Interviewer: The target is PqqD, a pyrroloquinoline quinone biosynthesis protein from Actinomycetes, and the binder is an antibody Fv.

Target sequence: MNTGHRVPRRVLGVRVRRVSGDLVIGIDTDALELTDVARLIYESADGRNRVADIVDIVAAAYDADPAEVSVDVREFLDDLAGRGVVEWAVEEPFR

Starting design: VH: QVQLQESGPGLVKPSQTLSLTCSFSGFAFLLPTILLGWIRQPSGKGLEWLAYINYKGNTLYNPSLKSRLTISKDTSKNQVSLKITSVTAADTAVYFCARLLNLIVRYWGQGTLVTVSS VL: DIQMTQSTSSLSASVGDRVTITCRASQRISIYLAWYQQKPGKAVKLLIYYTSNLRSGVPSRFSGSGSGTDYTLTISSLQQEDFATYFCQQALSTRVTFGQGTKLEIK

Here is the predicted structure of the unmutated complex.
């Protein structure tokens, strides 16, 4: 799973509400609550950070092992992308 | 690398309590959408979820087994445990430790067979 | 509970065949459908999540489609290592449920 170079970006038009410092994202007929680590990952998906950069941000913020955090971050971003909440920016030149 | 390893008794007598332990490694277990839990498969039959636990210790149980289930975690040992009370032959199955992200089972243990027999 | 039905319990095929395995939900489940591969003596593997998203490391010959209540897993050119049992799973409800499985056997 060599996806650390990919650049995630939050999808425009997704319904996002801030509730007591956390985020609630509307997905179909459901809602996803983003707290602490999940919120940090989502907010770091700004179309500029690579996945590896987000891993470093989370590891530093939670004083956690980057190798273990990498698993959680990559899988969470893949899940958000699979649900249309995050998209992958073009990572190759001239595309 | 995510690793999940089940440990169980192999054989349990009817009416006894079945105890299972899953040792896990390779992930931070910090996300609220990540669940650790147990899924079982009786021989030649379908998969059935049993119980989940999240990083805060919140639990959810399959109501079809009602109050016979107890899931717990020991974060200091990286372990999740399941107990099933008052077992019968119907509890004979392969038991899988599972790691779910938003209800998708992304990682399964190898499974451990538990047989309920006199 | 949401029942998941795989109408075919076993399917015979040859290497190189295009294979389609179907799964039906007892109610609409939107995108919340996953596919798994199970081989004896091996850990179960996630192949596809949210109907059509290929898990990293899964060969591109696997694909998923469907909507509403009817879902399919397709293997475009069957390989020797693809002989296994395949399960669908709904991930709409916390009470997740699985299809009974379709065993793919060598013809």
């Amino acid at each position: 799973m060599n996806t650390g170079h990919r650049v995630p970006r939050r999808v425009l038009g997704v319904r996002v509400r801030r509730v007591s410092g956390d985020l609630v994202i509307g997905i179909d007929t459901d809602a996803l609550e983003l707290t602490d680590v999940a919120r940090l990952i989502y907010e770091s998906a700004d179309g500029r950070n690579r996945v590896a950069d987000i891993v470093d941000i989370v590891a530093a913020a939670y004083d956690a092992d980057p190798a273990e955090v990498s698993v959680d971050v990559r899988e969470f971003l893949d899940d958000l992308a699979g649900r249309g909440v995050v998209e992958w920016a073009v990572e190759e030149p001239f595309r | 690398q995510v690793q999940l390893q089940e440990s169980g008794p192999g054989l349990v007598k009817p009416s006894q309590t079945l105890s299972l332990t899953c040792s896990f490694s390779g992930f931070a277990f910090l996300l609220p959408t990540i669940l650790l839990g147990w899924i079982r498969q009786p021989s030649g039959k379908g998969l059935e979820w049993l119980a989940y636990i999240n990083y805060k210790g919140n639990t959810l149980y399959n109501p079809s087994l009602k109050s016979r289930l107890t899931i717990s975690k020991d974060t200091s040992k990286n372990q999740v445990s399941l107990k099933i009370t008052s077992v019968t032959a119907a509890d004979t199955a392969v038991y899988f430790c599972a790691r779910l992200l938003n209800l998708i089972v992304r990682y399964w243990g190898q499974g451990t067979l538990v047989t309920v027999s006199s | 509970d949401i029942q998941m039905t795989q109408s075919t319990s076993s399917l015979s095929a040859s290497v190189g065949d295009r294979v389609t395995i179907t799964c039906r939900a007892s109610q609409r489940i939107s995108i919340y459908l996953a596919w798994y591969q199970q081989k004896p003596g091996k850990a179960v593997k996630l192949l596809i999540y949210y109907t059509s998203n290929l898990r990293s490391g899964v060969p591109s010959r696997f694909s998923g489609s469907g909507s509403g209540t009817d879902y399919t897993l397709t293997i475009s050119s069957l390989q020797q290592e693809d002989f296994a049992t395949y399960f669908c799973q709904q991930a709409l409800s916390t009470r997740v449920t699985f299809g009974q499985g379709t065993k793919l056997e060598i013809k």

What is the site like?

Designer: It is mostly helical, with acidic Glu68, Asp72, Glu75, Asp78 and Asp79 beside hydrophobic residues such as Val37, Ala38, Val71 and Phe76. Target residues go unprefixed, while H: and L: mark the antibody's heavy and light chains, each numbered sequentially. Every structure and binding outcome here comes from computation, not experiment.

Interviewer: What does serine in place of L:Thr94 do?

Designer: Predicted affinity is essentially unchanged. Neither side chain at this CDR-L3 position makes lasting contact with the target, so the starting design remains the parent, the best design so far.

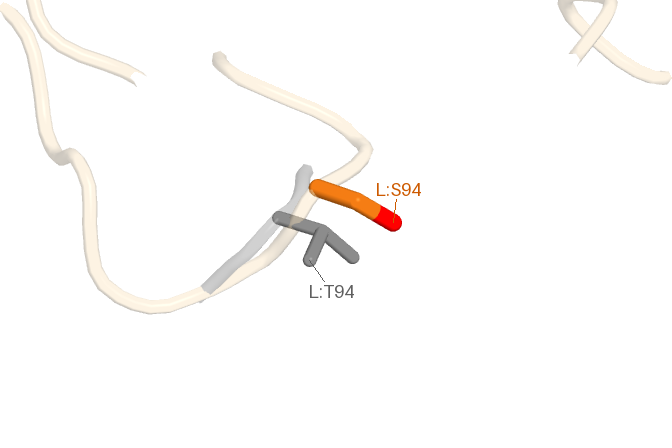
Serine in place of L:Thr94, old side chain gray and new orange; target residues, blue in close-ups, are too distant to appear. These views use one predicted model apiece and draw its polar contacts as dashes; the text counts only contacts that most of the models share.

Interviewer: How about tryptophan in place of H:Thr33, with histidines in place of H:Leu101 and H:Arg106?

Designer: The predicted effect is strongly negative. In the parent, H:Thr33 in CDR-H1 grazes Phe76, while in CDR-H3 H:Leu101 rests against Glu75 and Asp79, and H:Arg106 against Glu75. The candidate cannot be placed reliably on the target. Tryptophan may crowd the interface, but no single mutation can be blamed.

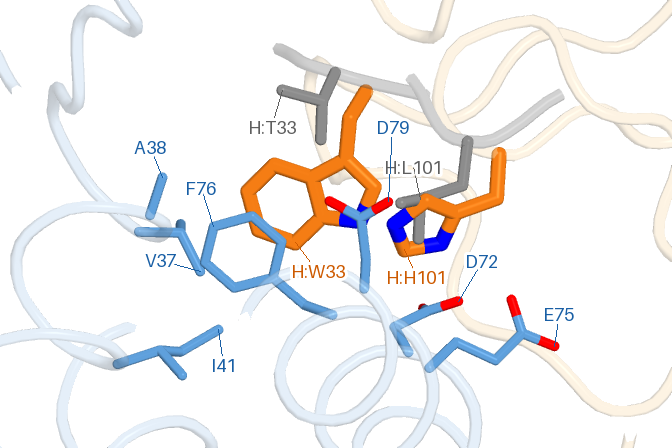
Histidine in place of H:Leu101 and tryptophan in place of H:Thr33, with target residues including Glu75, Phe76 and Asp79.

Interviewer: And histidine in place of H:Ala28, glutamate in place of H:Arg106 and serine in place of L:Asn53?

Designer: Predicted affinity is far lower, with no trustworthy bound arrangement. Originally, H:Ala28 sits against Glu68 and Val69, and L:Asn53 brushes Gly82. Histidine might be too bulky, or glutamate repelled by Glu75, but their effects cannot be separated.

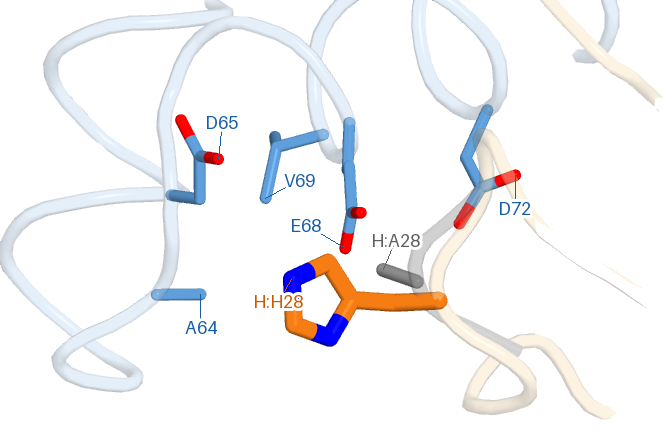
Histidine in place of H:Ala28, with target residues including Glu68, Val69 and Asp72.

Interviewer: What happens with histidine in place of H:Leu31?

Designer: That has a negative predicted effect. This CDR-H1 leucine nestles among Val37, Ala38, Ile41, Asp72 and Phe76. Histidine keeps only Phe76, and the backbone of H:Phe29 loses its hydrogen bond to Asp72. A polar ring probably suits this largely hydrophobic patch poorly.

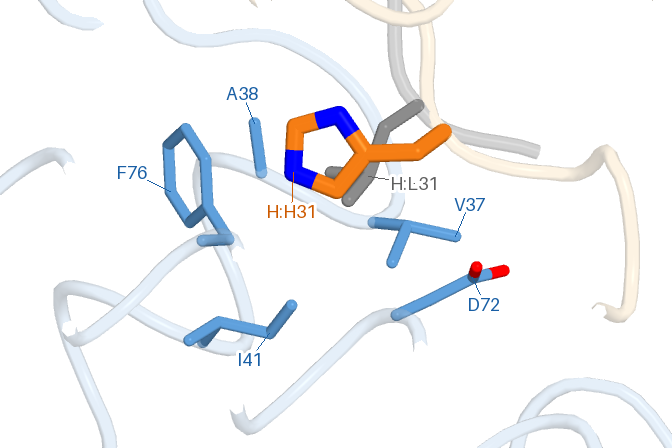
Histidine in place of H:Leu31, with the target's Val37, Ala38, Ile41, Asp72 and Phe76.

Interviewer: Threonine in place of L:Ser30?

Designer: The predicted effect is neutral. The CDR-L1 serine only skims Asp28, and threonine finds no consistent partner, so little seems at stake.

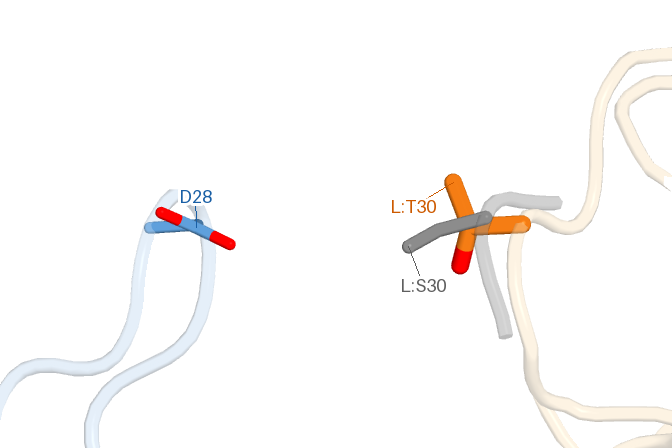
Threonine in place of L:Ser30, with the target's Asp28.

Interviewer: Suppose a candidate has tryptophan in place of H:Phe29, serine in place of H:Tyr55 and aspartate in place of H:Arg106.

Designer: Predicted affinity stays about level, and the parent stands. H:Trp29 keeps the backbone bond to Asp72, and neither H:Tyr55 nor its replacement engages the target. H:Asp106 puts a negative charge near Glu75. Elsewhere, H:Leu30 gains contact with Tyr62 and a backbone bond to Asp72, and H:Asn102 hydrogen-bonds to Asp79, while H:Leu31 leaves Asp72 and H:Leu101 leaves Asp79. Gains and losses may cancel.

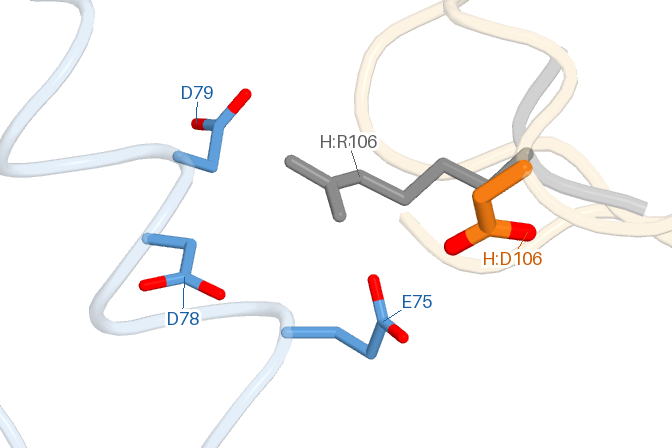
Aspartate in place of H:Arg106, with the target's Glu75, Asp78 and Asp79.

Interviewer: And tryptophan in place of H:Phe29 alone?

Designer: Predicted affinity is higher, and this candidate becomes the parent. Both residues bond to Asp72 through the backbone, so the contacts do not explain the gain. Perhaps the larger ring steadies CDR-H1.

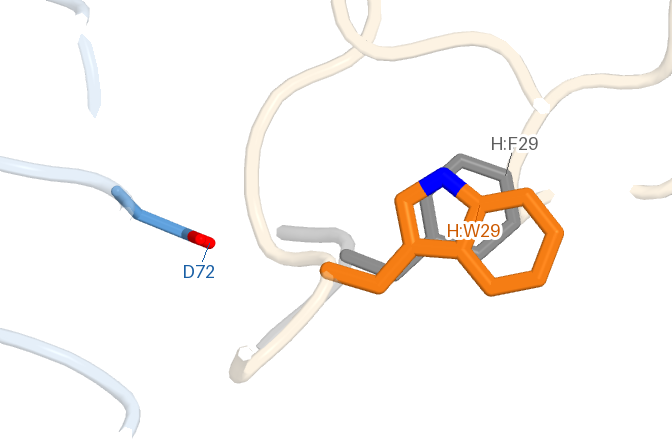
Tryptophan in place of H:Phe29, with the target's Asp72.

Interviewer: What about asparagine in place of L:Tyr49?

Designer: There is no appreciable predicted effect, so tyrosine stays. This framework position trades packing against Asp78 for a hydrogen bond to it. H:Arg106 gains a salt bridge to Asp78, and L:Asn53 bonds to Asp78 and meets Gly82, while H:Ile34 loses touch with Asp72. The new polar contacts may merely repay the cost of displacing water.

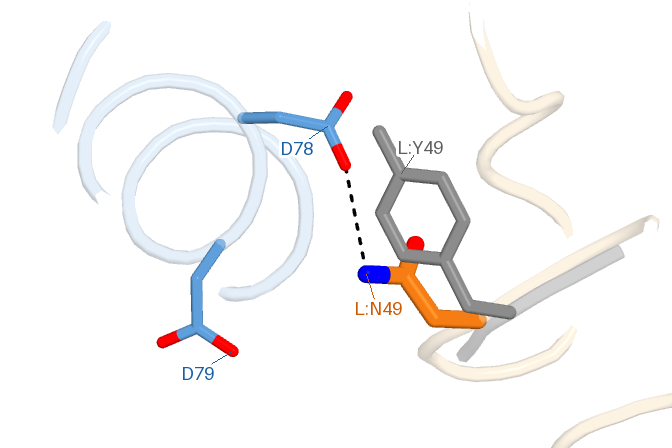
Asparagine in place of L:Tyr49, with the target's Asp78 and Asp79.

Interviewer: Tyrosine in place of H:Phe27?

Designer: Predicted affinity comes out lower. Either ring in this CDR-H1 position lies against Val71, leaving the loss unexplained by contacts. The added hydroxyl may be poorly accommodated.

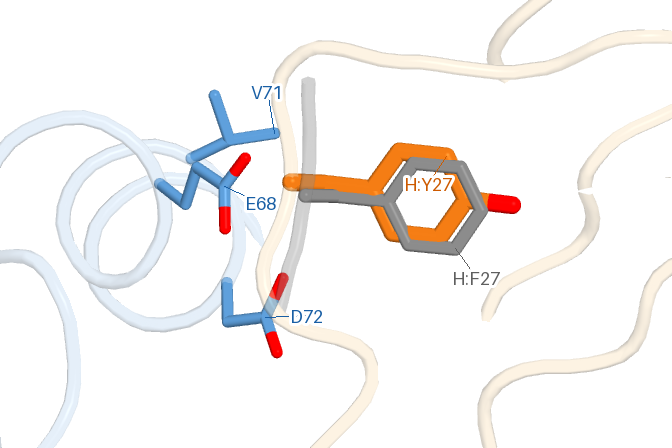
Tyrosine in place of H:Phe27, with the target's Glu68, Val71 and Asp72.

Interviewer: Take lysine in place of H:Phe27, asparagine in place of H:Trp29 and tryptophan in place of L:Tyr50.

Designer: Together they have a large negative predicted effect, and the complex cannot be modelled with confidence. Two aromatic rings vanish from CDR-H1, including the one on Val71. So does the CDR-L2 tyrosine that hydrogen-bonds to Asp79 and lies against it, Gly82 and Arg83. Any of these losses could matter.

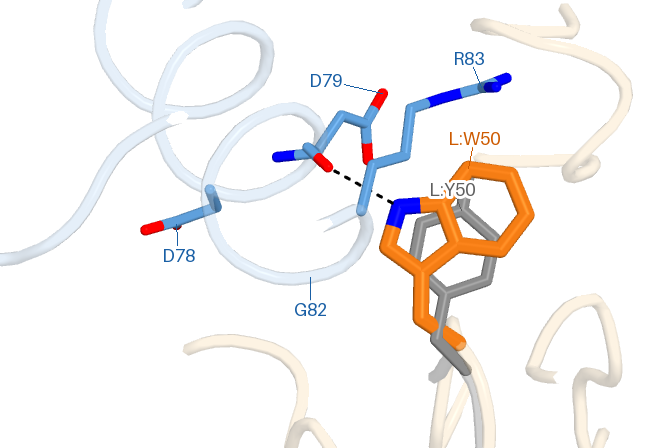
Tryptophan in place of L:Tyr50, with the target's Asp78, Asp79, Gly82 and Arg83.

Interviewer: How do methionine in place of H:Leu31, glutamine in place of H:Asn102 and aspartate in place of L:Tyr32 fare?

Designer: Predicted affinity is much lower. Methionine keeps leucine's partners, glutamine settles against Asp79, which asparagine only grazes, and H:Arg106 leaves Glu75 for a salt bridge with Asp79. In CDR-L1, however, tyrosine's hydrogen bond to the target's Asp30 gives way to two neighbouring negative charges. Repulsion is a plausible cause, though that mutation is not isolated.

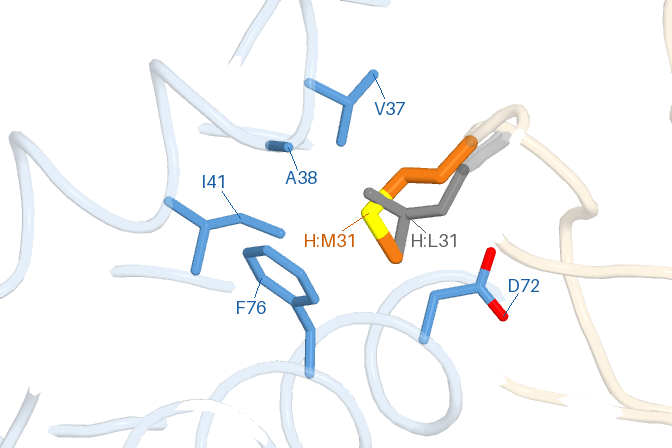
Methionine in place of H:Leu31, with target residues including Val37, Ala38 and Phe76.

Interviewer: Alanine in place of H:Leu30?

Designer: The predicted effect is negative. The backbone bond to Asp72 survives, but alanine no longer reaches Val37, suggesting that leucine's hydrophobic bulk contributes in its own right.

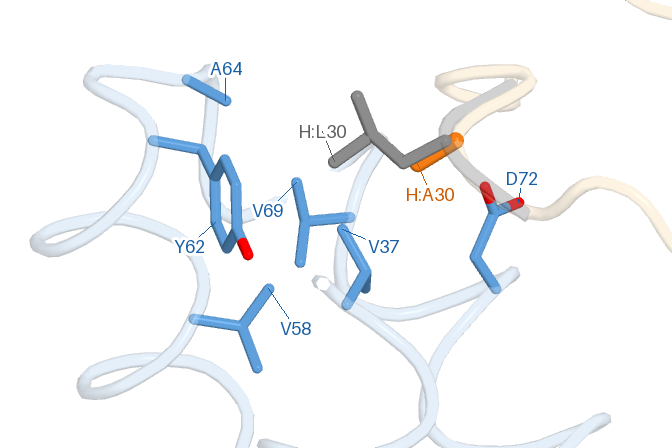
Alanine in place of H:Leu30, with target residues including Val37, Tyr62 and Asp72.

Interviewer: What comes of asparagine in place of H:Ala28, arginine in place of L:Tyr49 and asparagine in place of L:Tyr50?

Designer: Far lower predicted affinity, without a dependable model of the complex. In the parent, H:Ala28 fits against Glu68 and Val69 and bonds backbone to backbone with Glu68, while the tyrosines cover Asp78, Asp79, Gly82 and Arg83. Disturbing both ends of this stretch may be too much.

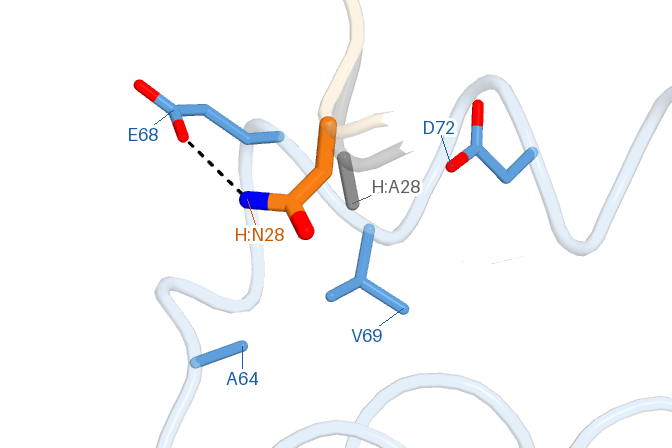
Asparagine in place of H:Ala28, with the target's Ala64, Glu68, Val69 and Asp72.

Interviewer: And lysine in place of H:Ala28, by itself?

Designer: Its predicted effect is sharply negative. The Glu68 contacts persist, but Val69 is lost, as is the backbone bond from H:Trp29 to Asp72. Although lysine's charge complements the nearby acids, the loop probably needs a small residue here to sit close. That also fits the candidates carrying histidine or asparagine here.

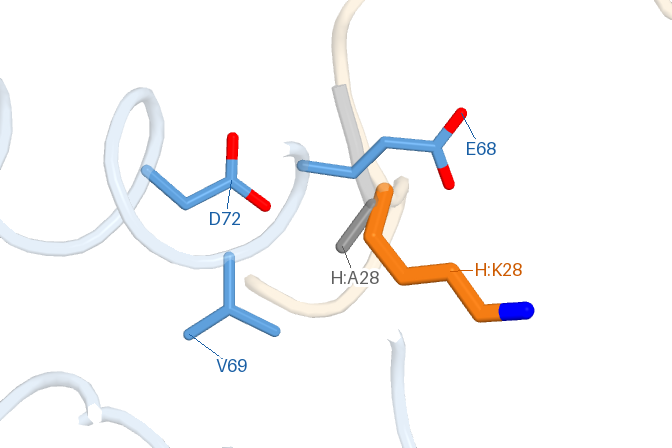
Lysine in place of H:Ala28, with the target's Glu68, Val69 and Asp72.

Interviewer: What about isoleucine in place of H:Leu36, aspartate in place of H:Gly57 and serine in place of L:Asn53?

Designer: The predicted effect is positive, and all three carry forward. The heavy-chain positions, in CDR-H1 and CDR-H2, make no persistent target contact before or after. Serine in CDR-L2 brushes Gly82 as asparagine does, and H:Ile34 loses contact with Asp72. These contacts do not account for the gain, and no one mutation earns the credit.

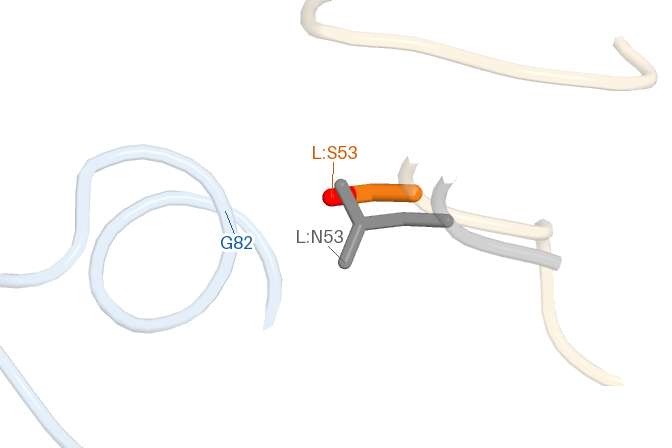
Serine in place of L:Asn53, with the target's Gly82.

Interviewer: Which design is best overall?

Designer: That candidate, combining H:Trp29, H:Ile36, H:Asp57 and L:Ser53. Its predicted affinity is far higher than the starting design's, and its interface is modelled confidently.

Final design: VH: QVQLQESGPGLVKPSQTLSLTCSFSGFAWLLPTILIGWIRQPSGKGLEWLAYINYKDNTLYNPSLKSRLTISKDTSKNQVSLKITSVTAADTAVYFCARLLNLIVRYWGQGTLVTVSS VL: DIQMTQSTSSLSASVGDRVTITCRASQRISIYLAWYQQKPGKAVKLLIYYTSSLRSGVPSRFSGSGSGTDYTLTISSLQQEDFATYFCQQALSTRVTFGQGTKLEIK

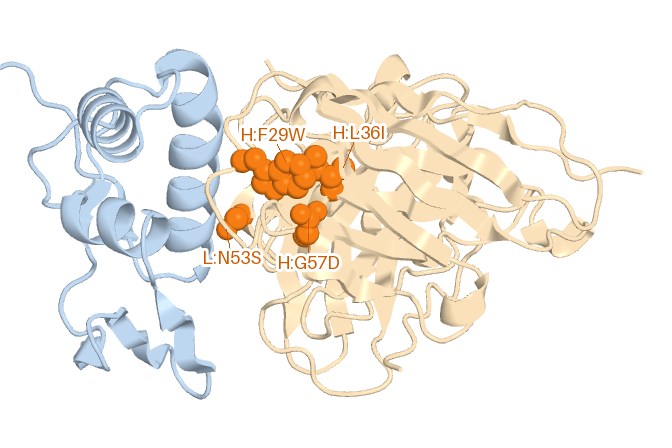
The whole final complex, target pale blue and binder pale orange, with side chains that differ from the start as orange spheres.

Interviewer: So what does this target want from a binder?

Designer: The predictions favor a close-fitting CDR-H1 whose backbone bonds to Glu68 and Asp72. That means phenylalanine at H:27 against Val71, a small residue at H:28, tryptophan at H:29, and hydrophobic leucines at H:30 and H:31 covering Val37, Ala38, Tyr62 and Phe76.

Around that loop, the best model meets the acids with a cation and hydrogen-bond donors, though their individual worth is not established. H:Arg99 bridges Asp72 and Glu75, H:Tyr107 bonds to Glu75, H:Asn102 and L:Tyr50 to Asp79, and L:Tyr32 to Asp30.

The predictions disfavor a hydroxyl on the H:27 ring, bulk at H:28, a shortened side chain at H:30, a polar ring at H:31 and, more tentatively, an acid facing the target's Asp30.